The target is a LysR family transcriptional regulator from Leuconostoc mesenteroides.

Target sequence: MEIKQLEYFVTAHNCGSLSKAAAKLFTTQPNVSRVIKLFEQELGSPLFERTSKGLKLTAYGKSIYSYAKKF

Starting nanobody, numbered sequentially along the chain: QVQLVESGGGLVQAGGSLRLSCAASGRDISLYPMGWFRQAPGKEREFVAAIQPRGGPTYYADSVKGRFTISRDNAKNTVYLQMNSLKPEDTAVYYCAAFAFVLDENNSLGIKVYWGQGTQVTVSS

Predicted starting complex, target first:
Amino acid sequence: MEIKQLEYFVTAHNCGSLSKAAAKLFTTQPNVSRVIKLFEQELGSPLFERTSKGLKLTAYGKSIYSYAKKF
Amino acid sequence: QVQLVESGGGLVQAGGSLRLSCAASGRDISLYPMGWFRQAPGKEREFVAAIQPRGGPTYYADSVKGRFTISRDNAKNTVYLQMNSLKPEDTAVYYCAAFAFVLDENNSLGIKVYWGQGTQVTVSS
Repeated sequence: MEIKQLEYFVTAHNCGSLSKAAAKLFTTQPNVSRVIKLFEQELGSPLFERTSKGLKLTAYGKSIYSYAKKF
Repeated sequence: QVQLVESGGGLVQAGGSLRLSCAASGRDISLYPMGWFRQAPGKEREFVAAIQPRGGPTYYADSVKGRFTISRDNAKNTVYLQMNSLKPEDTAVYYCAAFAFVLDENNSLGIKVYWGQGTQVTVSS
């Protein structure tokens, strides 16, 4: 069970990078990337996009993150 | 545990307008984030719009911002998508979605997504 998908998503945004999120989650960057990709597949659309400034939420990612913070 | 039924789709000329409805049953959706997604033939499903509980903040994909408006009528347990200035590239099956955030035994937060059956929107040039 991938019950940590939302945690990985939130941590990746809060850290601003997959590498920093991996360090905080005590795992590898490839594992964080895989878990987030699975989460996006389950939610039906990408939550992040790559930009010249790094990891950025899509509009959908912003809506999920905003609601997740209330918990 | 929630059922979603979309309606209001149809054929419309470019530049026209349509209003989609998503009627919910089984649960009071005013407490949940709601969204609209679309899928054109041969393409992946894409995010269109979302609205937070109780008519809170709204979010839109860049491709529809300024043309589409998501809203809800909590008394009718219904979510709407007002689509203006329609373009042929808006042709798709439109799906309503409800997001149920759940806690497991360890208080880890998860998400379950409920999907509607979809309604066809066709925009002719």

All structures and binding effects here are computed rather than measured, so they may be mistaken.

## Round 1: CDR3

The binder edit A100→L is predicted to boost binding, and it gives us the current lead. Neither alanine nor leucine makes a lasting contact with the target here, so the interface doesn't explain the gain. The larger side chain might help support the CDR3 loop.

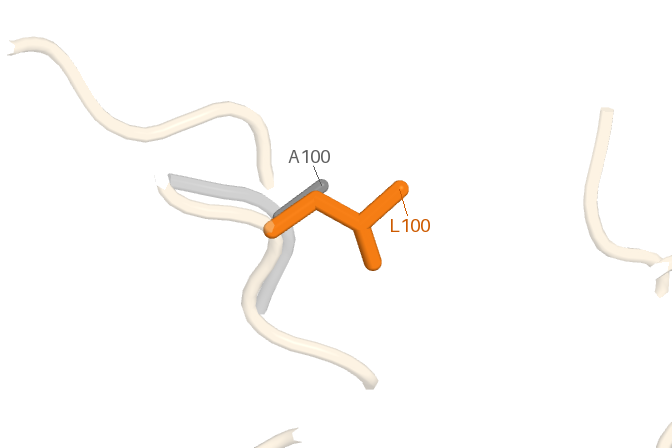
A100→L is shown with no target residue close enough to draw, in the close-up scheme of gray for the old side chain, orange for the new and blue for the target. These views use one predicted model apiece and draw its polar contacts as dashes; some don't hold up in repeat predictions, and the text doesn't count them.

## Round 2: CDR2 and CDR3

A50→L/Y59→W/S108→G/L109→R is predicted to diminish binding sharply. Binder W59 still lies against target K62 and S63, but loses the tyrosine's hydrogen bond to S66. Binder L109 sits against the hydrophobic target residues L6 and F71, whereas the charged arginine only grazes L6. Binder positions 50 and 108 have marginal contact at most, before or after. The missing hydrogen bond and the charge beside a greasy patch are both plausible costs, but they can't be separated.

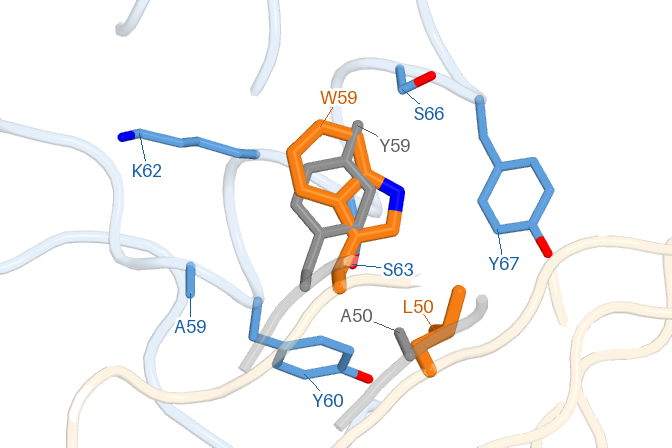
Y59→W and A50→L are shown with target A59, Y60, K62, S63, S66 and Y67.

## Round 3: CDR1 and CDR3

P33→L/G110→A is predicted to be advantageous, and both edits join the current lead. In CDR1, proline contacts only target Y67, while leucine also reaches S63 on the same helix. Binder A110 gives up the glycine's faint contact with target L6. Nearby, binder F99 gains contact with target L43 and Y67, including a backbone hydrogen bond to Y67, though binder I111 loses target I64. A closer fit around Y67 could explain the gain, without telling us which edit is responsible.

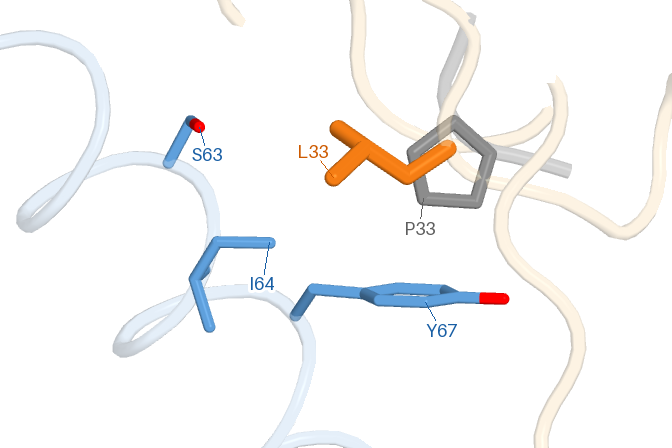
P33→L is shown beside target S63, I64 and Y67.

## Round 4: CDR1

With L33→I, the edit is predicted to be damaging. Isoleucine keeps target Y67 but no longer reaches S63, and binder F99 loses its hold on Y67. New contacts elsewhere, including a hydrogen bond from binder Q52 to target S66, apparently don't compensate. The two side chains are equally large and similarly hydrophobic, which points to shape: branching next to the backbone probably fits this spot less well.

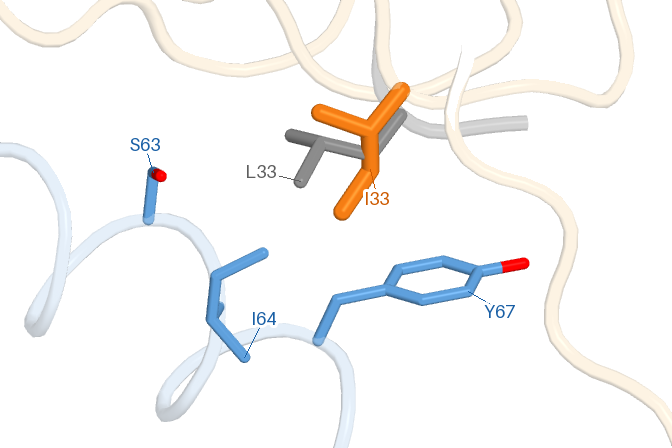
L33→I is shown with target S63, I64 and Y67.

## Round 5: CDR3

S108→H is predicted to be tolerated, with no real gain, so the current lead keeps serine. Histidine reaches target K4, where serine has no stable partner, while binder F99 slips off target L43. An added contact at this edge of the site seems to be worth little.

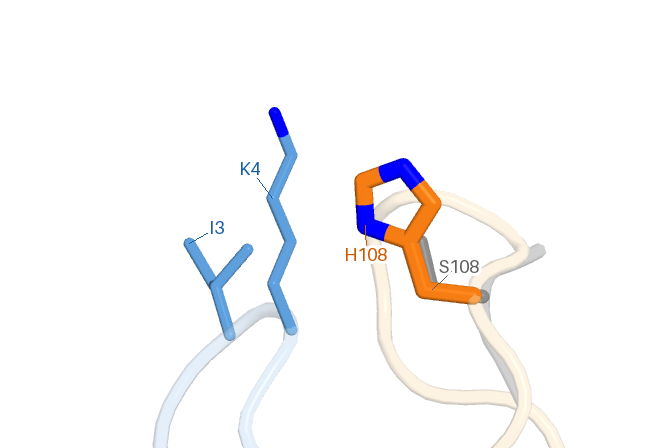
S108→H is shown near target I3 and K4.

## Round 6: CDR3

F101→L/I111→L is predicted to leave binding about where it is, and isn't carried forward. Binder L101 meets the same target residues as the phenylalanine: Y67, A68 and F71. Binder L111 trades target L6 for F39, L43, I64 and Y67, while binder F99 loses its packing against Y67. This hydrophobic surface appears to accept more than one arrangement of nonpolar side chains.

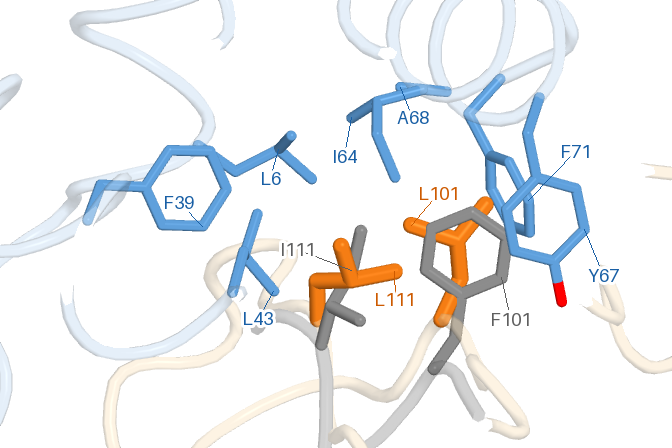
F101→L and I111→L are shown among target L6, F39, L43, I64, Y67, A68 and F71.

## Round 7: CDR3

For L109→M/I111→F, binding is predicted to hold steady, and the current lead stays. Binder M109 leaves target L6 and F71 for I3. The larger F111 spreads across target M1, F39, L43, I64 and Y67, and forms a backbone-to-backbone hydrogen bond with M1. There is evidently room for a ring in the model, but the wider contact brings no net benefit in this pairing.

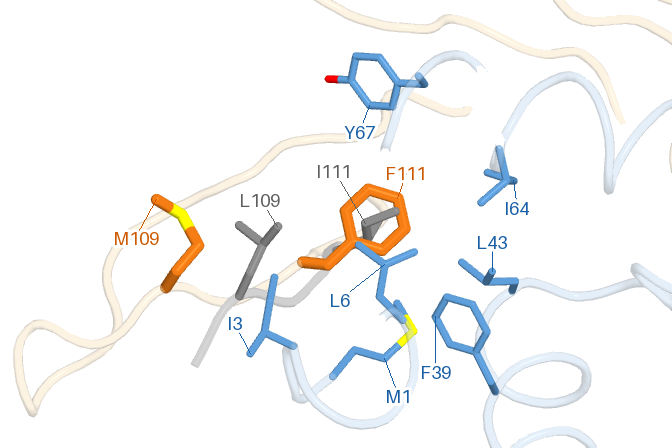
I111→F and L109→M are shown with target M1, I3, L6, F39, L43, I64 and Y67.

## Round 8: CDR1 and CDR3

L33→K/F101→I is predicted to be severely damaging. The complex can't be modelled reliably, so there are no new contacts to read. In the current lead, binder L33 and F101 both lie against target Y67. Lysine would bring a charge into that snug area, and isoleucine would replace a flat ring with a side chain that branches early. Either could be the problem.

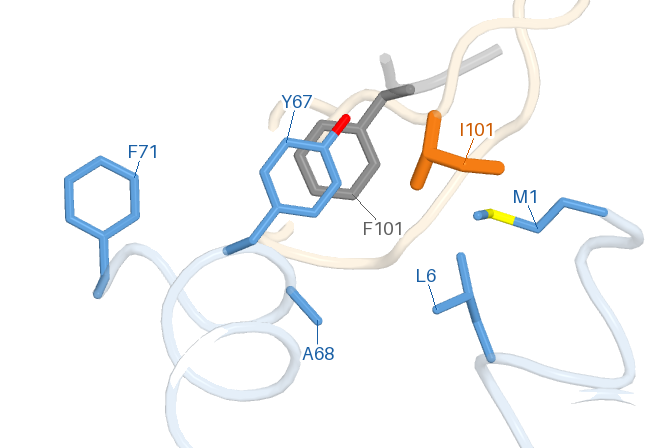
F101→I is shown with target M1, L6, Y67, A68 and F71.

## Round 9: CDR3

On its own, I111→L is predicted to be neutral, and it isn't adopted. Leucine moves from target L6 to L43, I64 and Y67, while binder F101 picks up L6. As in rounds 6 and 7, position 111 seems flexible about which sizeable hydrophobic residue it holds.

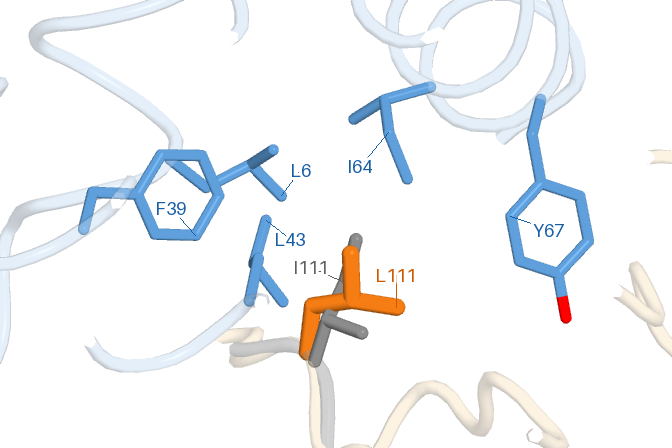
I111→L is shown with target L6, F39, L43, I64 and Y67.

## Round 10: CDR3

F99→I is predicted to make little difference, so phenylalanine stays. Binder F99 spans target L43, Y60, I64 and Y67, and the smaller isoleucine retains only Y60. The backbone hydrogen bond to Y67 now comes from binder F101, and framework residue F37 gains target S45. These adjustments may make up for the missing ring.

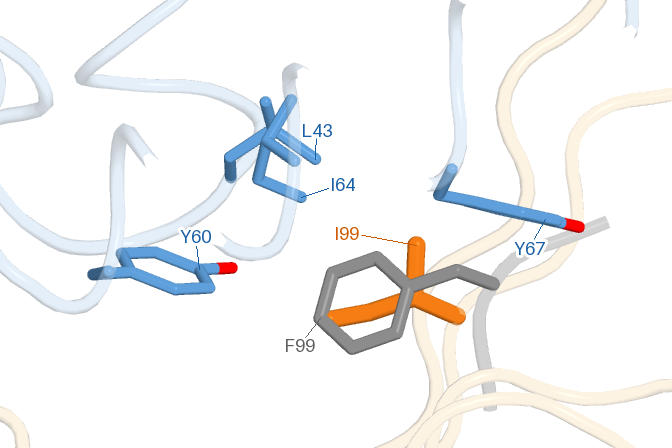
F99→I is shown with target L43, Y60, I64 and Y67.

## Round 11: all three CDRs

Y32→M/Q52→V/P53→V/V113→I is predicted to diminish binding greatly. Binder V52 contacts target Y67 and K70, but can't make the glutamine's hydrogen bond to the backbone of S63. Binder V53 shifts from target Y67 to K70, and binder F99 loses its packing with target I64 and Y67. Binder positions 32 and 113 keep their partners. My suspicion falls on CDR2, which loses both a polar side chain and a loop-stiffening proline, though neither edit is tested alone.

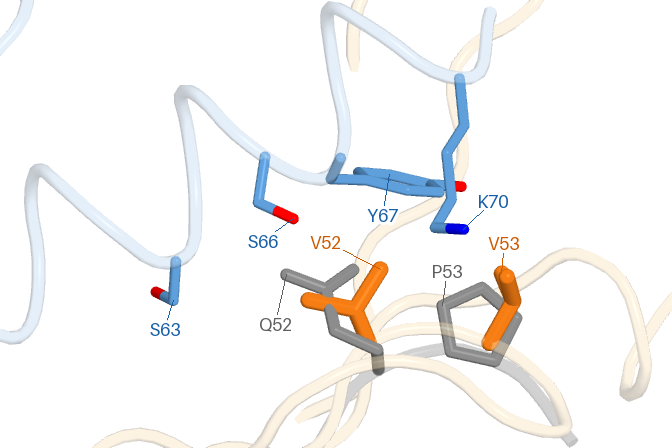
Q52→V and P53→V are shown beside target S63, S66, Y67 and K70.

## Round 12: all three CDRs

The combination L31→Y/Y32→D/Y59→L/F101→V is predicted to be very damaging. No dependable binding arrangement emerges, so only the old contacts offer clues. Binder L31 and Y32 merely brush target Y67. Leucine at binder position 59 lacks the hydroxyl that bonds to target S66, and valine at 101 may be too short to cover target Y67, A68 and F71. The CDR1 edits could also disturb their own loop.

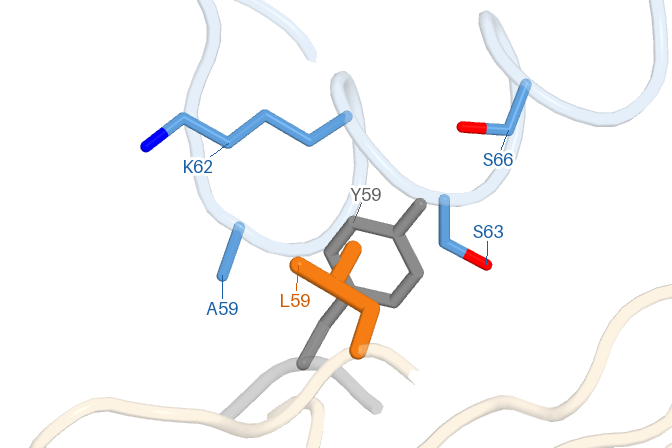
Y59→L is shown with target A59, K62, S63 and S66.

## Round 13: CDR3

F101→L alone is predicted to be tolerated, without displacing the current lead. Leucine preserves the contacts with target Y67, A68 and F71 and adds a backbone hydrogen bond to Y67. Together with round 6, this suggests that binder position 101 can do its job without an aromatic ring.

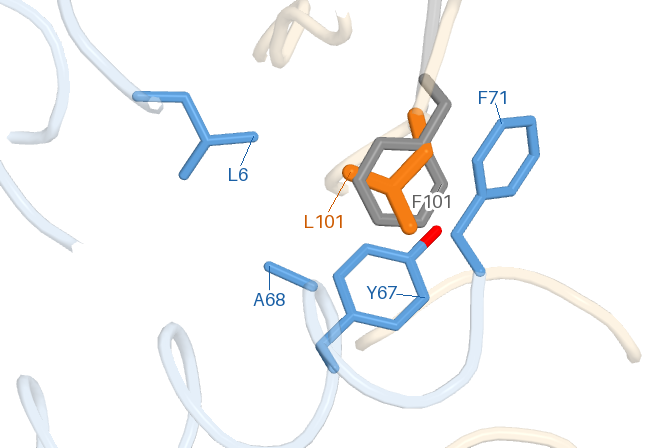
F101→L is shown with target L6, Y67, A68 and F71.

## Round 14: CDR1 and CDR3

Y32→F/F99→G/F101→Y/S108→H is predicted to diminish binding drastically. The model finds no trustworthy placement for the binder. Glycine at 99 removes the whole side chain that lies against target L43, Y60, I64 and Y67, and loosens the backbone. Tyrosine at 101 brings a hydroxyl to a largely nonpolar patch. Either may contribute, while S108→H is a weaker suspect because it is neutral alone.

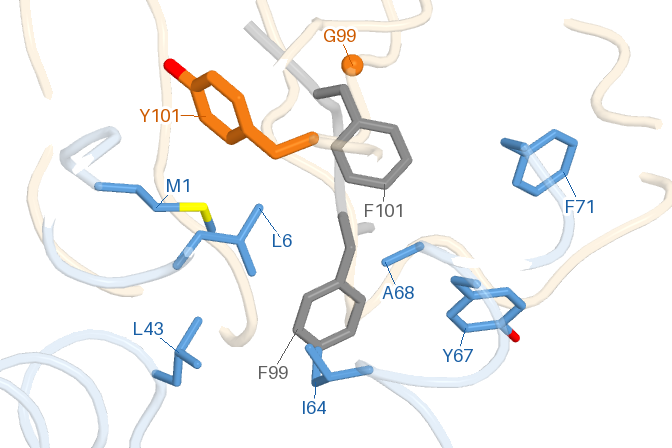
F101→Y and F99→G are shown with target M1, L6, L43, I64, Y67, A68 and F71.

## Round 15: all three CDRs

L31→N/Q52→D/F99→I/L109→P is predicted to have no appreciable effect, and the current lead is unchanged. Binder N31 makes a backbone hydrogen bond to target Y67. Binder D52 gives up target S63 and Y67 but forms a salt bridge with K70. Binder I99 holds target Y60, I64 and the backbone hydrogen bond to Y67, while binder P109 keeps F71 and drops L6. The S63 hydrogen bond therefore looks dispensable, at least when another polar interaction replaces it.

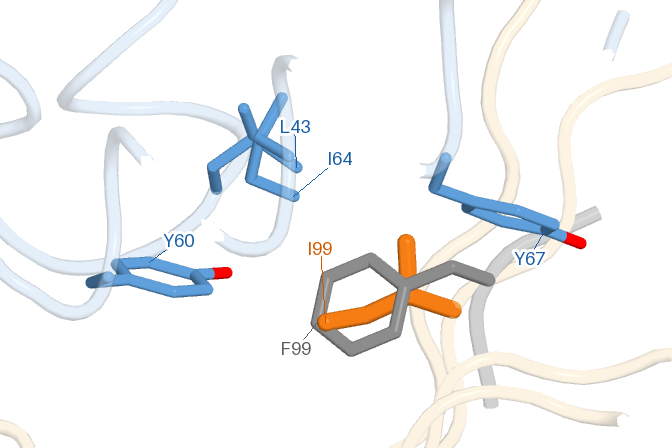
F99→I is shown among target L43, Y60, I64 and Y67.

## Round 16: CDR3

F99→L/S108→N is predicted to diminish binding. Binder L99 only skims target L43, Y60, I64 and Y67, and binder N108 just brushes target I3. The shifts elsewhere resemble those of the tolerated F99→I, but isoleucine stays firmly against Y60 in both of its rounds. Leucine's looser fit there is a reasonable explanation, although a cost from the asparagine can't be excluded.

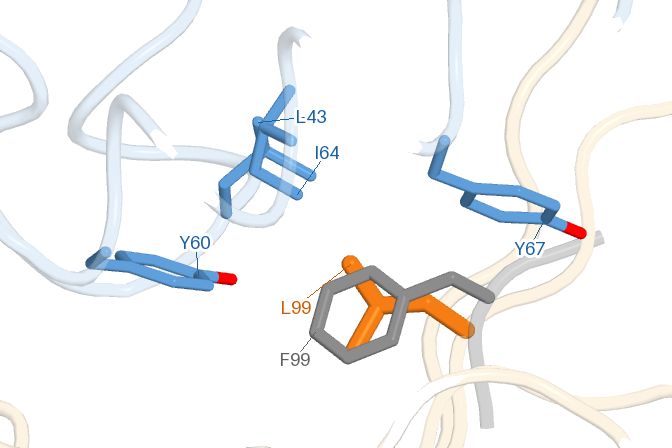
F99→L is shown with target L43, Y60, I64 and Y67.

## Round 17: CDR3

F101→L/V102→Y/L109→P/V113→P is predicted to boost binding, and the whole set enters the current lead. Binder L101 keeps target Y67, A68 and F71. Binder P109 drops L6 but stays against F71, which binder L103 now also contacts and Y102 lightly brushes. Binder P113 adds target E42 to its contact with L43. Elsewhere, binder F37 gains target S45, and binder I111 trades target L6 for F39.

The prolines may steady the loop in a shape that wraps F71 more closely. F101→L is neutral alone, so the gain probably depends on the other edits or on the combination.

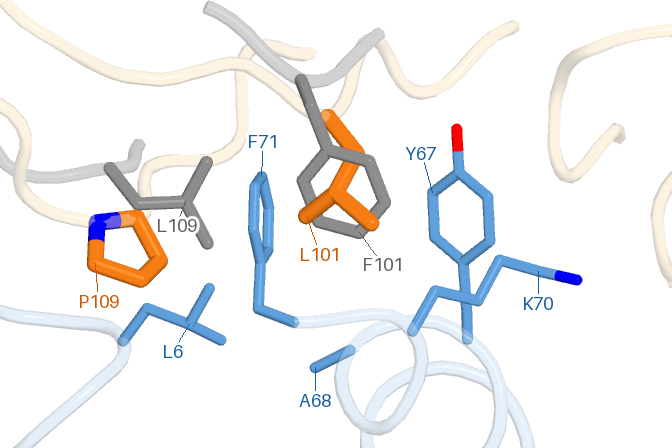
F101→L and L109→P are shown with target L6, Y67, A68, K70 and F71.

## Round 18: CDR3

N106→R is predicted to be tolerated but no better, and it is left out. Asparagine has no consistent target partner, and arginine only grazes target M1. Binder I111 swaps target F39, L43 and Y67 for L6. Position 106 seems peripheral enough to carry a charge without consequence.

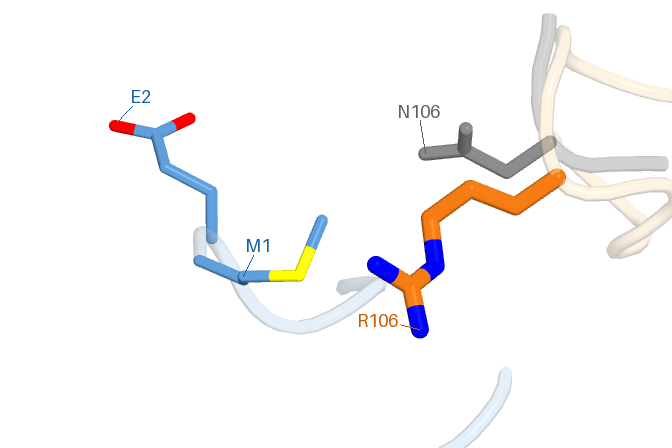
N106→R is shown near target M1 and E2.

## The final design

The best design overall comes from round 17 and carries P33→L/A100→L/F101→L/V102→Y/L109→P/G110→A/V113→P. It is predicted to bind far better than the starting nanobody, with a confidently modelled interface.

Final sequence: QVQLVESGGGLVQAGGSLRLSCAASGRDISLYLMGWFRQAPGKEREFVAAIQPRGGPTYYADSVKGRFTISRDNAKNTVYLQMNSLKPEDTAVYYCAAFLLYLDENNSPAIKPYWGQGTQVTVSS

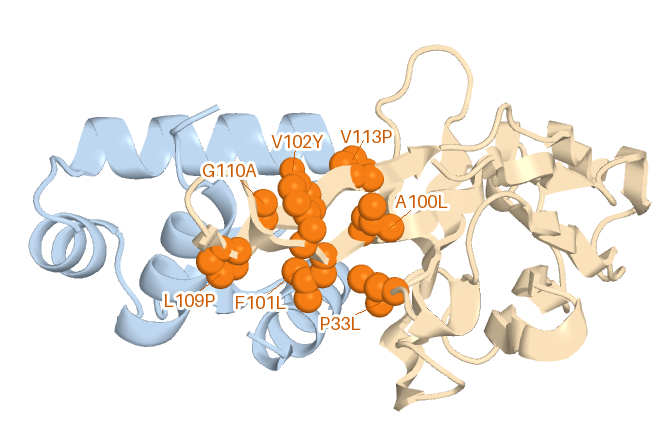
The whole final complex is shown with the target in pale blue, the binder in pale orange and the side chains that differ from the start as orange spheres.

## What this target wants

The predictions favor hydrophobic coverage of the target helix running from A59 to K70, along with neighboring F71, F39 and L43. Target Y67 is the hub, contacted by binder L33, Q52, P53, F99, L101 and I111. Binder framework residues F37, F47 and W115 extend the interface over target L43 to S45, A59 and Y60.

On the binder, leucine is favored over isoleucine at 33. Position 99 takes phenylalanine or isoleucine against target Y60, position 101 takes leucine or phenylalanine, and 111 accepts isoleucine, leucine or phenylalanine. Leucine at 100 is favored despite making no steady contact, and prolines at 109 and 113 belong to the best combination. For the polar contacts, the predictions favor keeping binder Y59 for target S66, and glutamine or aspartate at 52 for target S63 or K70, respectively.

Designs fare worse with a positive charge at binder position 33 or 109, glycine or leucine at 99, isoleucine, valine or tyrosine at 101, valines at 52 and 53, or a replacement for Y59. All of those edits come bundled with others, so treat them as cautions. Reaching toward the target's N-terminus from binder position 106 or 108 brings no predicted benefit.